The starting design is an antibody Fv modelled against an ArsR/SmtB family metalloregulatory transcription factor from Mycolicibacter, possibly just one domain of it. All structures and binding outcomes here are computed, not measured.

Target sequence: MSRDEAERIAKLFKALADPTRVQLLGLLRGRPGGECGYDMTGPLGISQPSVSYHVKVLHEAGLVTRERRGSWVFYRICEERLAEIRRVAGLTSPGTTT

Starting design: VH: EVQLQESGPSLVKPSQTLSLTCSVTGDFMSYNTWSWIRKFPGNKLEYMGYITYNDITSYHPSLKSRISITRDTSKNQHYLQLSSVTTEDTATYYCANWPLEYWGEGTLVTVSA VL: DIVLTQSPATLSVTPGDSVSLSCRASQSVDPMLHWYQQKSHESPRLLIKYANMLLSGIPSRFSGSGSGTDFTLSINSVETEDFGMYFCQQRQPEKHTFGGGTKLEIK

Numbering runs sequentially along each chain. Light-chain Tyr50 hydrogen-bonds to target Glu35 and Asp39 and rests against Cys36 and Phe74, while light-chain Arg91 forms a salt bridge with Asp39. Light-chain Pro31 and Met32 meet target Trp72, Met53 meets Phe74, and Pro93 meets Tyr38. Heavy-chain Trp98 lies against target Pro43. Each candidate is compared with its parent, the best design so far.

## Candidate 1

Problem: Do light-chain p.Asp30Asn and p.Pro31Gly weaken binding?

Solution: No, predicted binding looks unaffected. Residue 30 grazes target Trp72 either way. Glycine gives up most of proline's packing on that ring, which appears dispensable here. The parent stays.

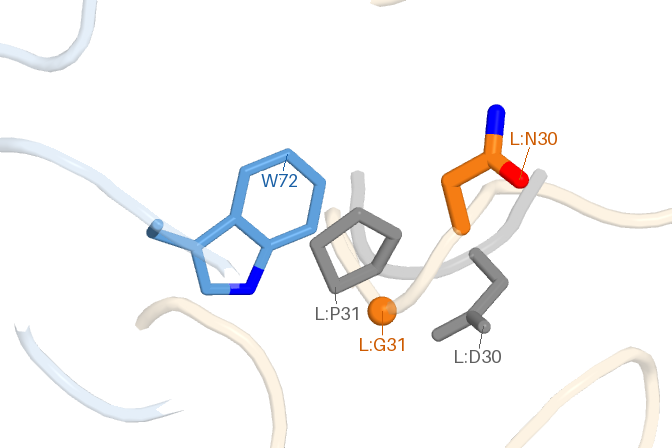
Light-chain p.Asp30Asn and p.Pro31Gly beside target Trp72, with old side chains gray, new ones orange and target residues blue. In every panel, a dashed line is a polar contact in that particular model; the discussion ignores those that don't recur across predictions.

## Candidate 2

Problem: How does heavy-chain p.Tyr50Trp compare with the parent in affinity?

Solution: It matches the parent closely in prediction and is set aside. Neither ring holds a steady target contact, so the extra aromatic surface presumably goes unused.

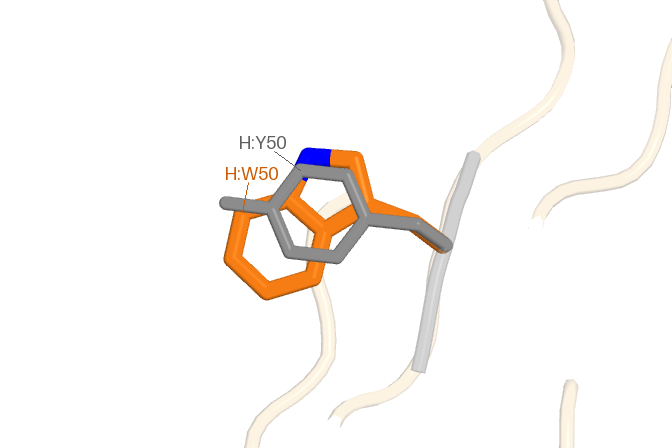
Heavy-chain p.Tyr50Trp, parent overlaid on the new pose, with no target residue near enough to draw.

## Candidate 3

Problem: Does the light-chain p.Gln92Lys variant lose affinity?

Solution: No, predicted affinity is preserved. Glutamine only brushes target Tyr38, lysine finds no partner, and neighboring Pro93 loses its Tyr38 contact. This edge seems to matter little, and the parent stays.

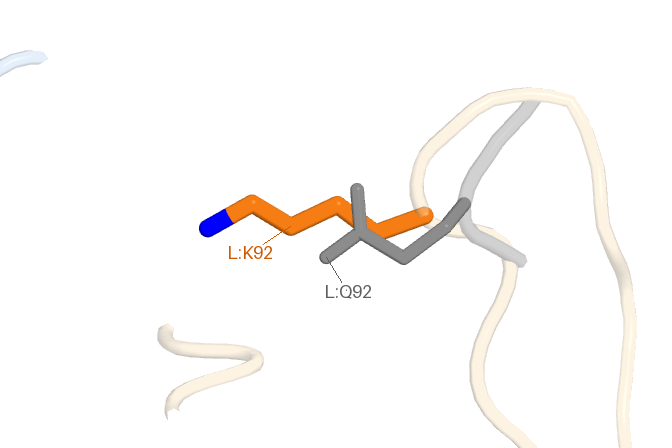
Light-chain p.Gln92Lys, parent overlaid on the new pose, with no target residue within drawing range.

## Candidate 4

Problem: What's the likely effect of heavy-chain p.Tyr31Asn and p.Thr52Asn with light-chain p.Tyr50Arg?

Solution: A predicted loss in binding, so all are discarded. No reliable pose emerges. Neither heavy-chain residue has a steady contact in the parent, whereas light-chain Tyr50 supplies both ring packing and hydrogen bonds. Its removal is the natural suspect, though it is not isolated.

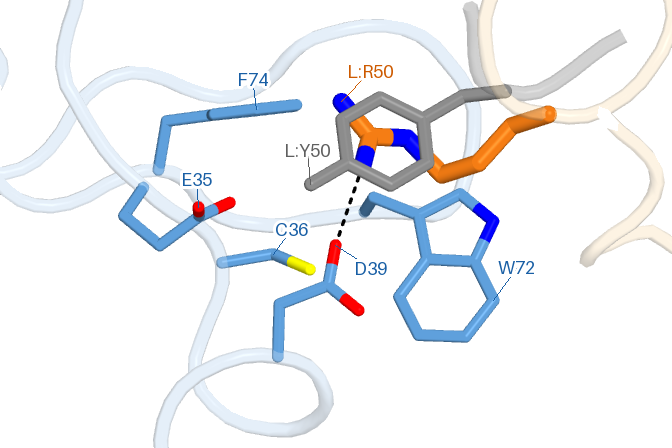
Light-chain p.Tyr50Arg with target Glu35, Cys36, Asp39, Trp72 and Phe74.

## Candidate 5

Problem: Does heavy-chain p.Ser30Thr weaken binding?

Solution: No, modelled binding is about the same. Threonine reaches target Gly26, where serine has no lasting contact, but so small a patch apparently adds little. The parent stays.

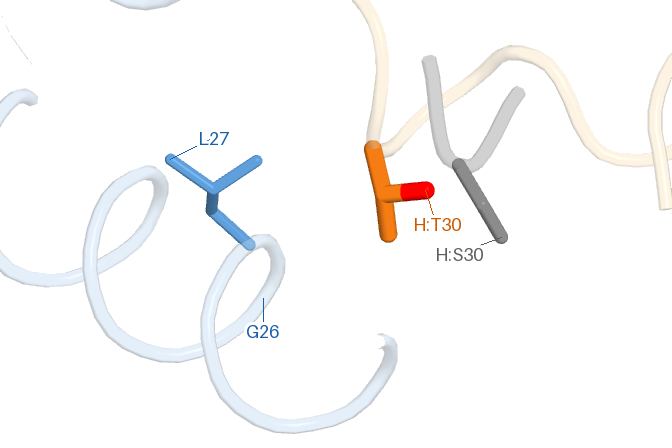
Heavy-chain p.Ser30Thr near target Gly26 and Leu27, parent overlaid on the new pose.

## Candidate 6

Problem: How does heavy-chain p.Tyr53Phe compare with the parent?

Solution: Their predicted affinities are close. Tyrosine has no steady partner, while phenylalanine settles against Gln23 and Leu27 on a target helix. The new packing brings no clear benefit and is not kept.

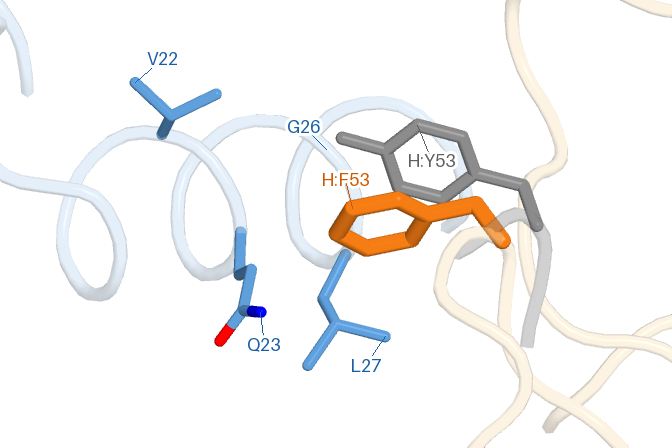
Heavy-chain p.Tyr53Phe with target Val22, Gln23, Gly26 and Leu27.

## Candidate 7

Problem: Do heavy-chain p.Tyr31Asn and p.Asn54Asp with light-chain p.Arg91Leu cost affinity?

Solution: Yes, predicted affinity is lost, and the parent stays. The pose becomes uncertain. Both heavy-chain positions lack steady contacts in the parent, but leucine cannot replace the salt bridge from Arg91 to target Asp39. That plausibly explains the loss, although p.Tyr31Asn also appears in candidate 4 and could contribute.

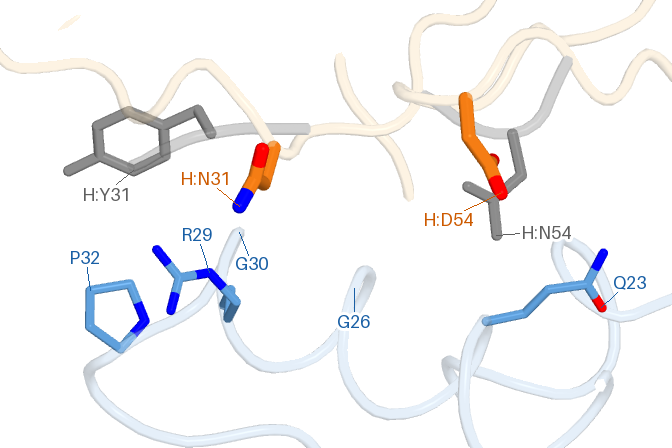
Heavy-chain p.Tyr31Asn and p.Asn54Asp with target Gln23, Gly26, Arg29, Gly30 and Pro32.

## Candidate 8

Problem: What's the likely effect of light-chain p.Asp30Phe and p.Tyr50Ser?

Solution: Binding is predicted to fall, and both are dropped. No dependable pose is found. Asp30 merely skims target Trp72, whereas Tyr50 spans Glu35, Cys36, Asp39 and Phe74, probably beyond serine's reach. Both Tyr50 replacements accompany losses, though neither is tested alone.

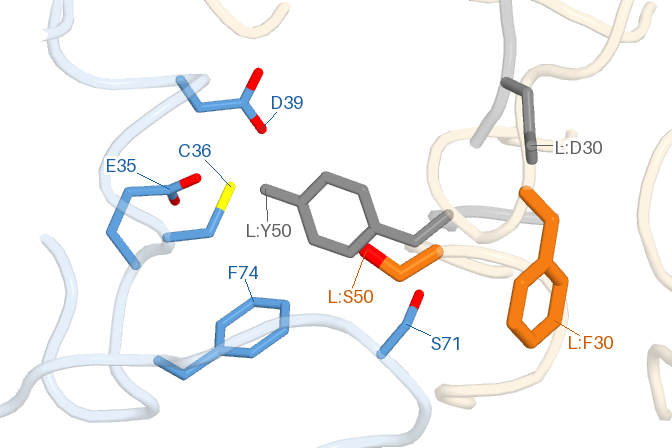
Light-chain p.Asp30Phe and p.Tyr50Ser with target Glu35, Cys36, Asp39, Ser71 and Phe74.

## Candidate 9

Problem: Does heavy-chain p.Thr52Asn weaken binding?

Solution: No, it strengthens predicted binding and becomes the parent. Threonine makes no steady contact, but asparagine's longer amide side chain hydrogen-bonds to the target Gly42 backbone and leans on Pro43. Heavy-chain Thr33, Tyr50 and Tyr53 also gain contacts, suggesting that the whole region seats better. Candidate 4's other edits probably masked this benefit.

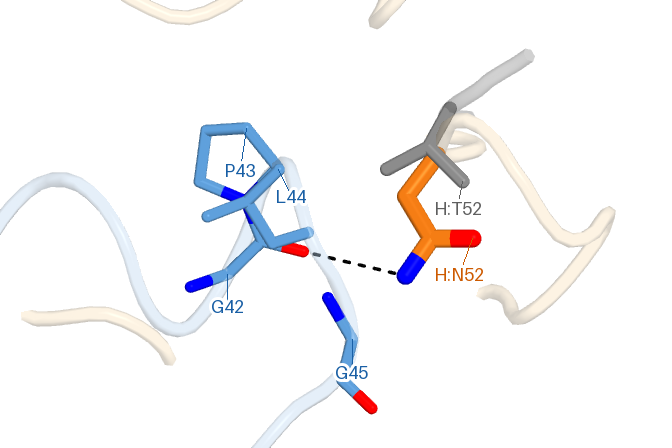
Heavy-chain p.Thr52Asn with target Gly42, Pro43, Leu44 and Gly45, parent overlaid on the new pose.

## Candidate 10

Problem: How does heavy-chain p.Asn52Ile compare with the parent?

Solution: It falls short in predicted affinity, so asparagine stays. Isoleucine's side chain cannot hydrogen-bond to target Gly42, and it loses Pro43 too. The pose shifts, and heavy-chain Thr33 and Tyr50 let go of those residues, suggesting that asparagine helps anchor them.

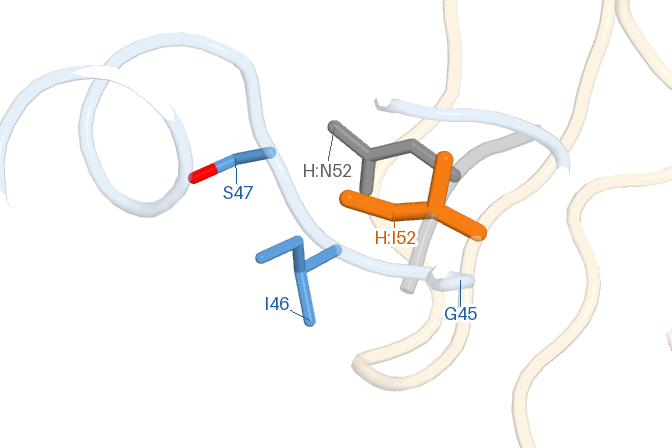
Heavy-chain p.Asn52Ile with target Gly45, Ile46 and Ser47, parent overlaid on the new pose.

## Candidate 11

Problem: Does the light-chain p.Asn52Asp variant lose affinity?

Solution: No, computed affinity is preserved. A glancing contact with target Arg69 becomes a salt bridge, whose attraction may be offset by the cost of shedding water. The edit is not kept.

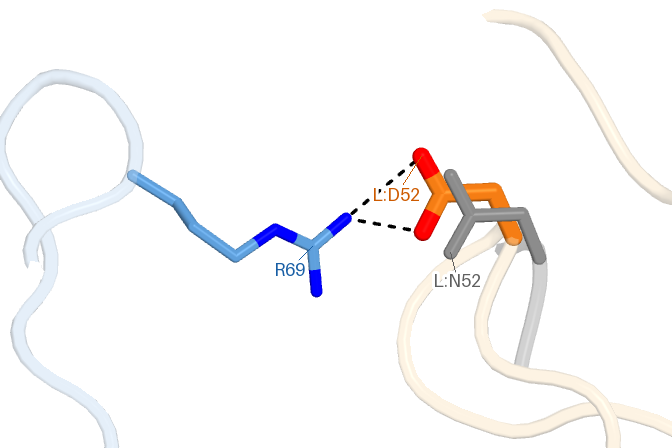
Light-chain p.Asn52Asp beside target Arg69.

## Candidate 12

Problem: What's the likely effect of heavy-chain p.Asn52Leu and p.Pro99Tyr?

Solution: No real change is predicted, and the parent stays. Leucine keeps target Pro43 but loses the Gly42 hydrogen bond. Where proline meets only target Arg31, tyrosine adds Leu27, Glu35, Asp39 and Pro43, with a hydrogen bond to Asp39's backbone. Light-chain Lys49 meanwhile loses a salt bridge to Glu35. Gains and losses may cancel.

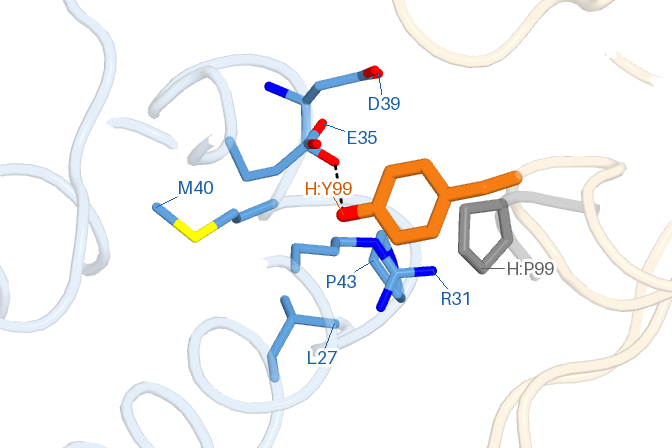
Heavy-chain p.Pro99Tyr with target Leu27, Arg31, Glu35, Asp39, Met40 and Pro43.

## Candidate 13

Problem: Do heavy-chain p.Tyr53Leu and light-chain p.Asn52Ile weaken binding?

Solution: No, they strengthen predicted binding, and both carry forward. Leucine retains target Gln23 and the backbone hydrogen bond with Pro43, while trading Leu44 for Leu27, a suitably hydrophobic partner. Heavy-chain Asn54 and Trp98 gain hydrogen bonds to target Gln23 and Arg31, respectively. Light-chain residue 52 loses its faint Arg69 contact, so leucine looks the likelier contributor, though neither edit is isolated.

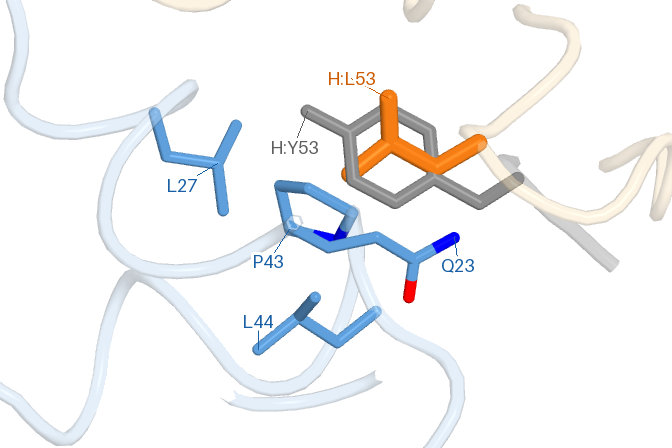
Heavy-chain p.Tyr53Leu with target Gln23, Leu27, Pro43 and Leu44.

## Candidate 14

Problem: How does heavy-chain p.Ser30Glu compare with the parent?

Solution: It is predicted to match closely and is set aside. Serine now rests on target Gly26 and Arg29. Glutamate loses both and forms no salt bridge, despite its complementary charge. Heavy-chain Phe28 picks up Arg29, perhaps compensating.

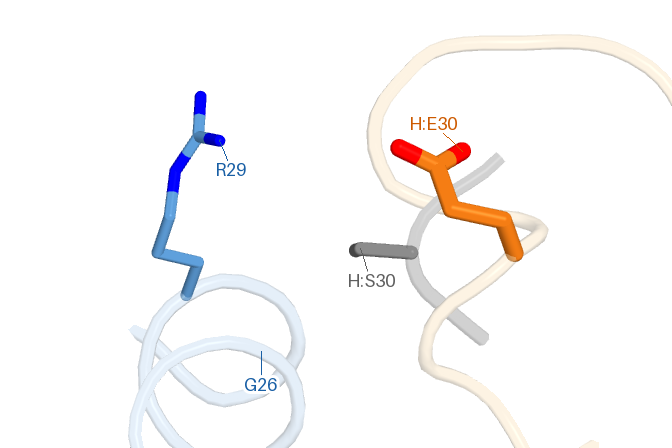
Heavy-chain p.Ser30Glu with target Gly26 and Arg29.

## Candidate 15

Problem: Do heavy-chain p.Ser30Arg and p.Leu53His cost affinity?

Solution: Yes, modelled affinity is lost, and the parent stays. Arginine abandons serine's contacts, and histidine exchanges target Gln23, Leu27 and Pro43 for Gly45. Heavy-chain Asn52 and Asn54 lose their hydrogen bonds to the target backbone. Since candidate 14 tolerates losing serine's contacts, the more polar residue 53 is the stronger suspect, although arginine's charge may contribute.

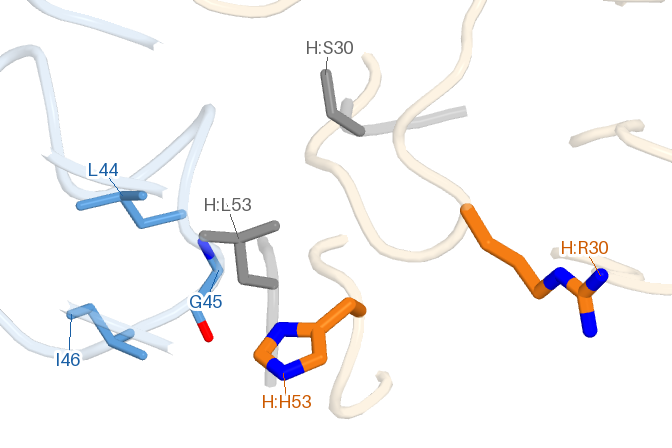
Heavy-chain p.Ser30Arg and p.Leu53His with target Leu44, Gly45 and Ile46, parent overlaid on the new pose.

## Candidate 16

Problem: What's the likely effect of heavy-chain p.Ser30Ile and p.Glu101Asp with light-chain p.Asp30Glu?

Solution: A predicted gain in binding, and all three enter the parent. In CDR-H3, Glu101 hardly reaches target Arg31, but the shorter aspartate forms a salt bridge, and Trp98 gains a hydrogen bond to the target Asp39 backbone. Isoleucine makes less contact than serine, only grazing target Gly26, and light-chain residue 30 still skims Trp72. The CDR-H3 contacts offer a plausible explanation, but credit cannot be separated.

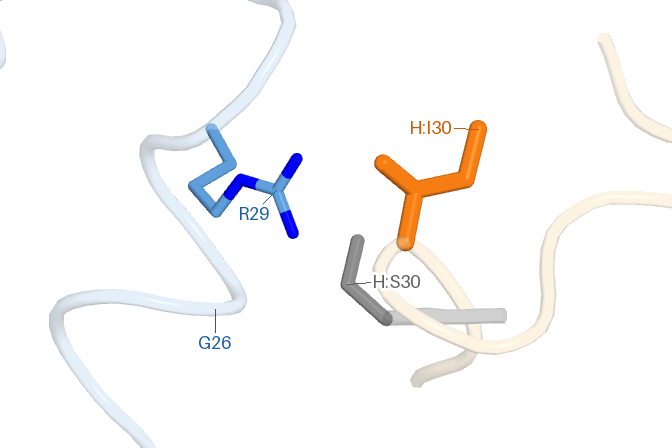
Heavy-chain p.Ser30Ile with target Gly26 and Arg29.

## Candidate 17

Problem: Does light-chain p.Met32Ala weaken binding?

Solution: Yes, predicted binding drops sharply, so methionine stays. In this parent it lies against target Cys36, Tyr38 and Asp39, whereas alanine meets only Trp72. Light-chain Tyr50 and heavy-chain Trp98 also lose contacts. The long, flexible side chain probably fills a space that supports its neighbors.

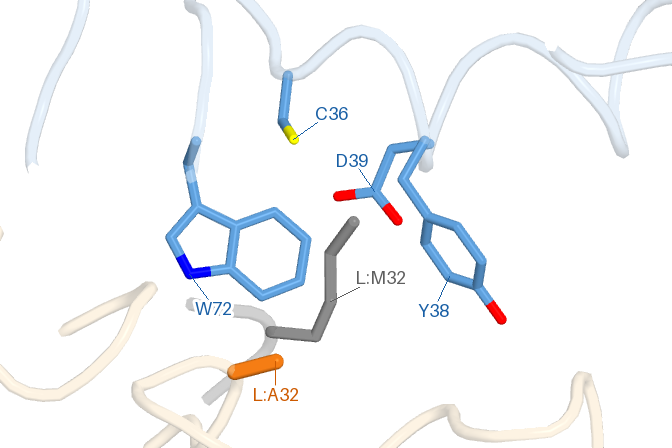
Light-chain p.Met32Ala with target Cys36, Tyr38, Asp39 and Trp72.

## Candidate 18

Problem: How does the variant with heavy-chain p.Asn32Arg and p.Thr33Ala plus light-chain p.Pro31Thr compare with the parent?

Solution: It falls short in predicted affinity and is discarded. Replacing a marginal asparagine, arginine hydrogen-bonds to the target backbone at Gly26, Leu27 and Arg29, but sits near the likewise positive Arg31. Alanine keeps target Pro43, while light-chain threonine loses proline's packing on Trp72 and Phe74. Heavy-chain Trp98 loses several contacts too. Repulsion and lost packing could both matter.

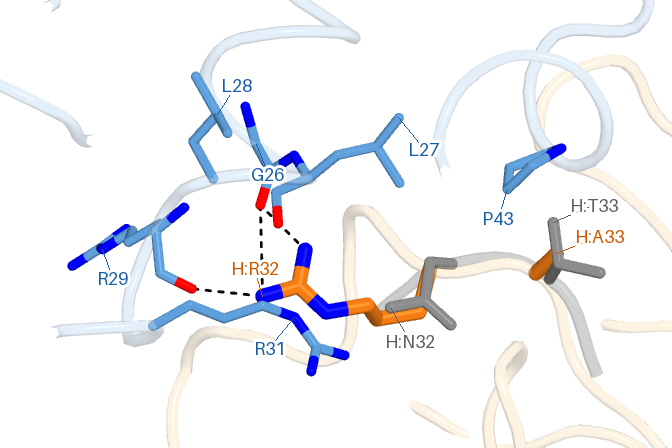
Heavy-chain p.Asn32Arg and p.Thr33Ala with target Gly26, Leu27, Leu28, Arg29, Arg31 and Pro43.

## What the target wants

The best design is candidate 16, predicted to bind far better than the start, with moderate confidence in its interface. It carries heavy-chain p.Ser30Ile, p.Thr52Asn, p.Tyr53Leu and p.Glu101Asp, and light-chain p.Asp30Glu and p.Asn52Ile.

Final design: VH: EVQLQESGPSLVKPSQTLSLTCSVTGDFMIYNTWSWIRKFPGNKLEYMGYINLNDITSYHPSLKSRISITRDTSKNQHYLQLSSVTTEDTATYYCANWPLDYWGEGTLVTVSA VL: DIVLTQSPATLSVTPGDSVSLSCRASQSVEPMLHWYQQKSHESPRLLIKYAIMLLSGIPSRFSGSGSGTDFTLSINSVETEDFGMYFCQQRQPEKHTFGGGTKLEIK

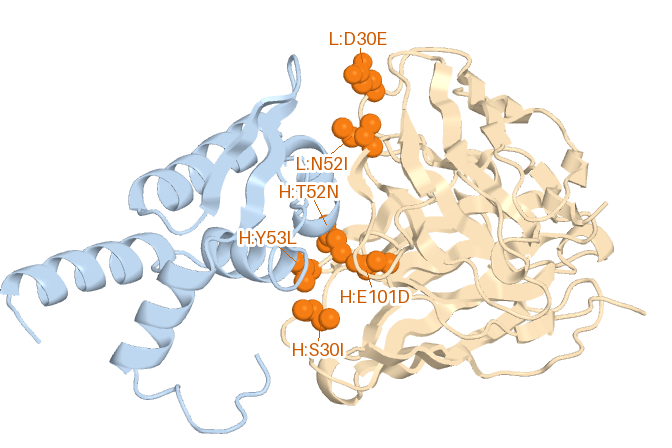
The final complex, target pale blue and binder pale orange, with side chains that differ from the start as orange spheres.

Around target Glu35, Cys36, Tyr38 and Asp39, the predictions favor a long hydrophobic side chain at light-chain 32, the clearest single requirement. They also support, less directly, a hydrogen-bonding aromatic at light-chain 50 and a positive charge at light-chain 91.

Along target Gly42 and Pro43, they favor asparagine at heavy-chain 52 to bond with the backbone. The preferred design also sets leucine at heavy-chain 53 against target Gln23 and Leu27, spreads heavy-chain Trp98 from Leu27 to Pro43, and pairs heavy-chain Asp101 with target Arg31.

The predictions discourage shrinking light-chain Met32 or placing isoleucine at heavy-chain 52. More tentatively, they disfavor replacing light-chain Tyr50 or Arg91, putting histidine at heavy-chain 53, or bringing positive charge near target Arg31. An extra contact at the rim, even a salt bridge, often leaves predicted binding unchanged, while the gains come with several neighboring residues engaging the target together.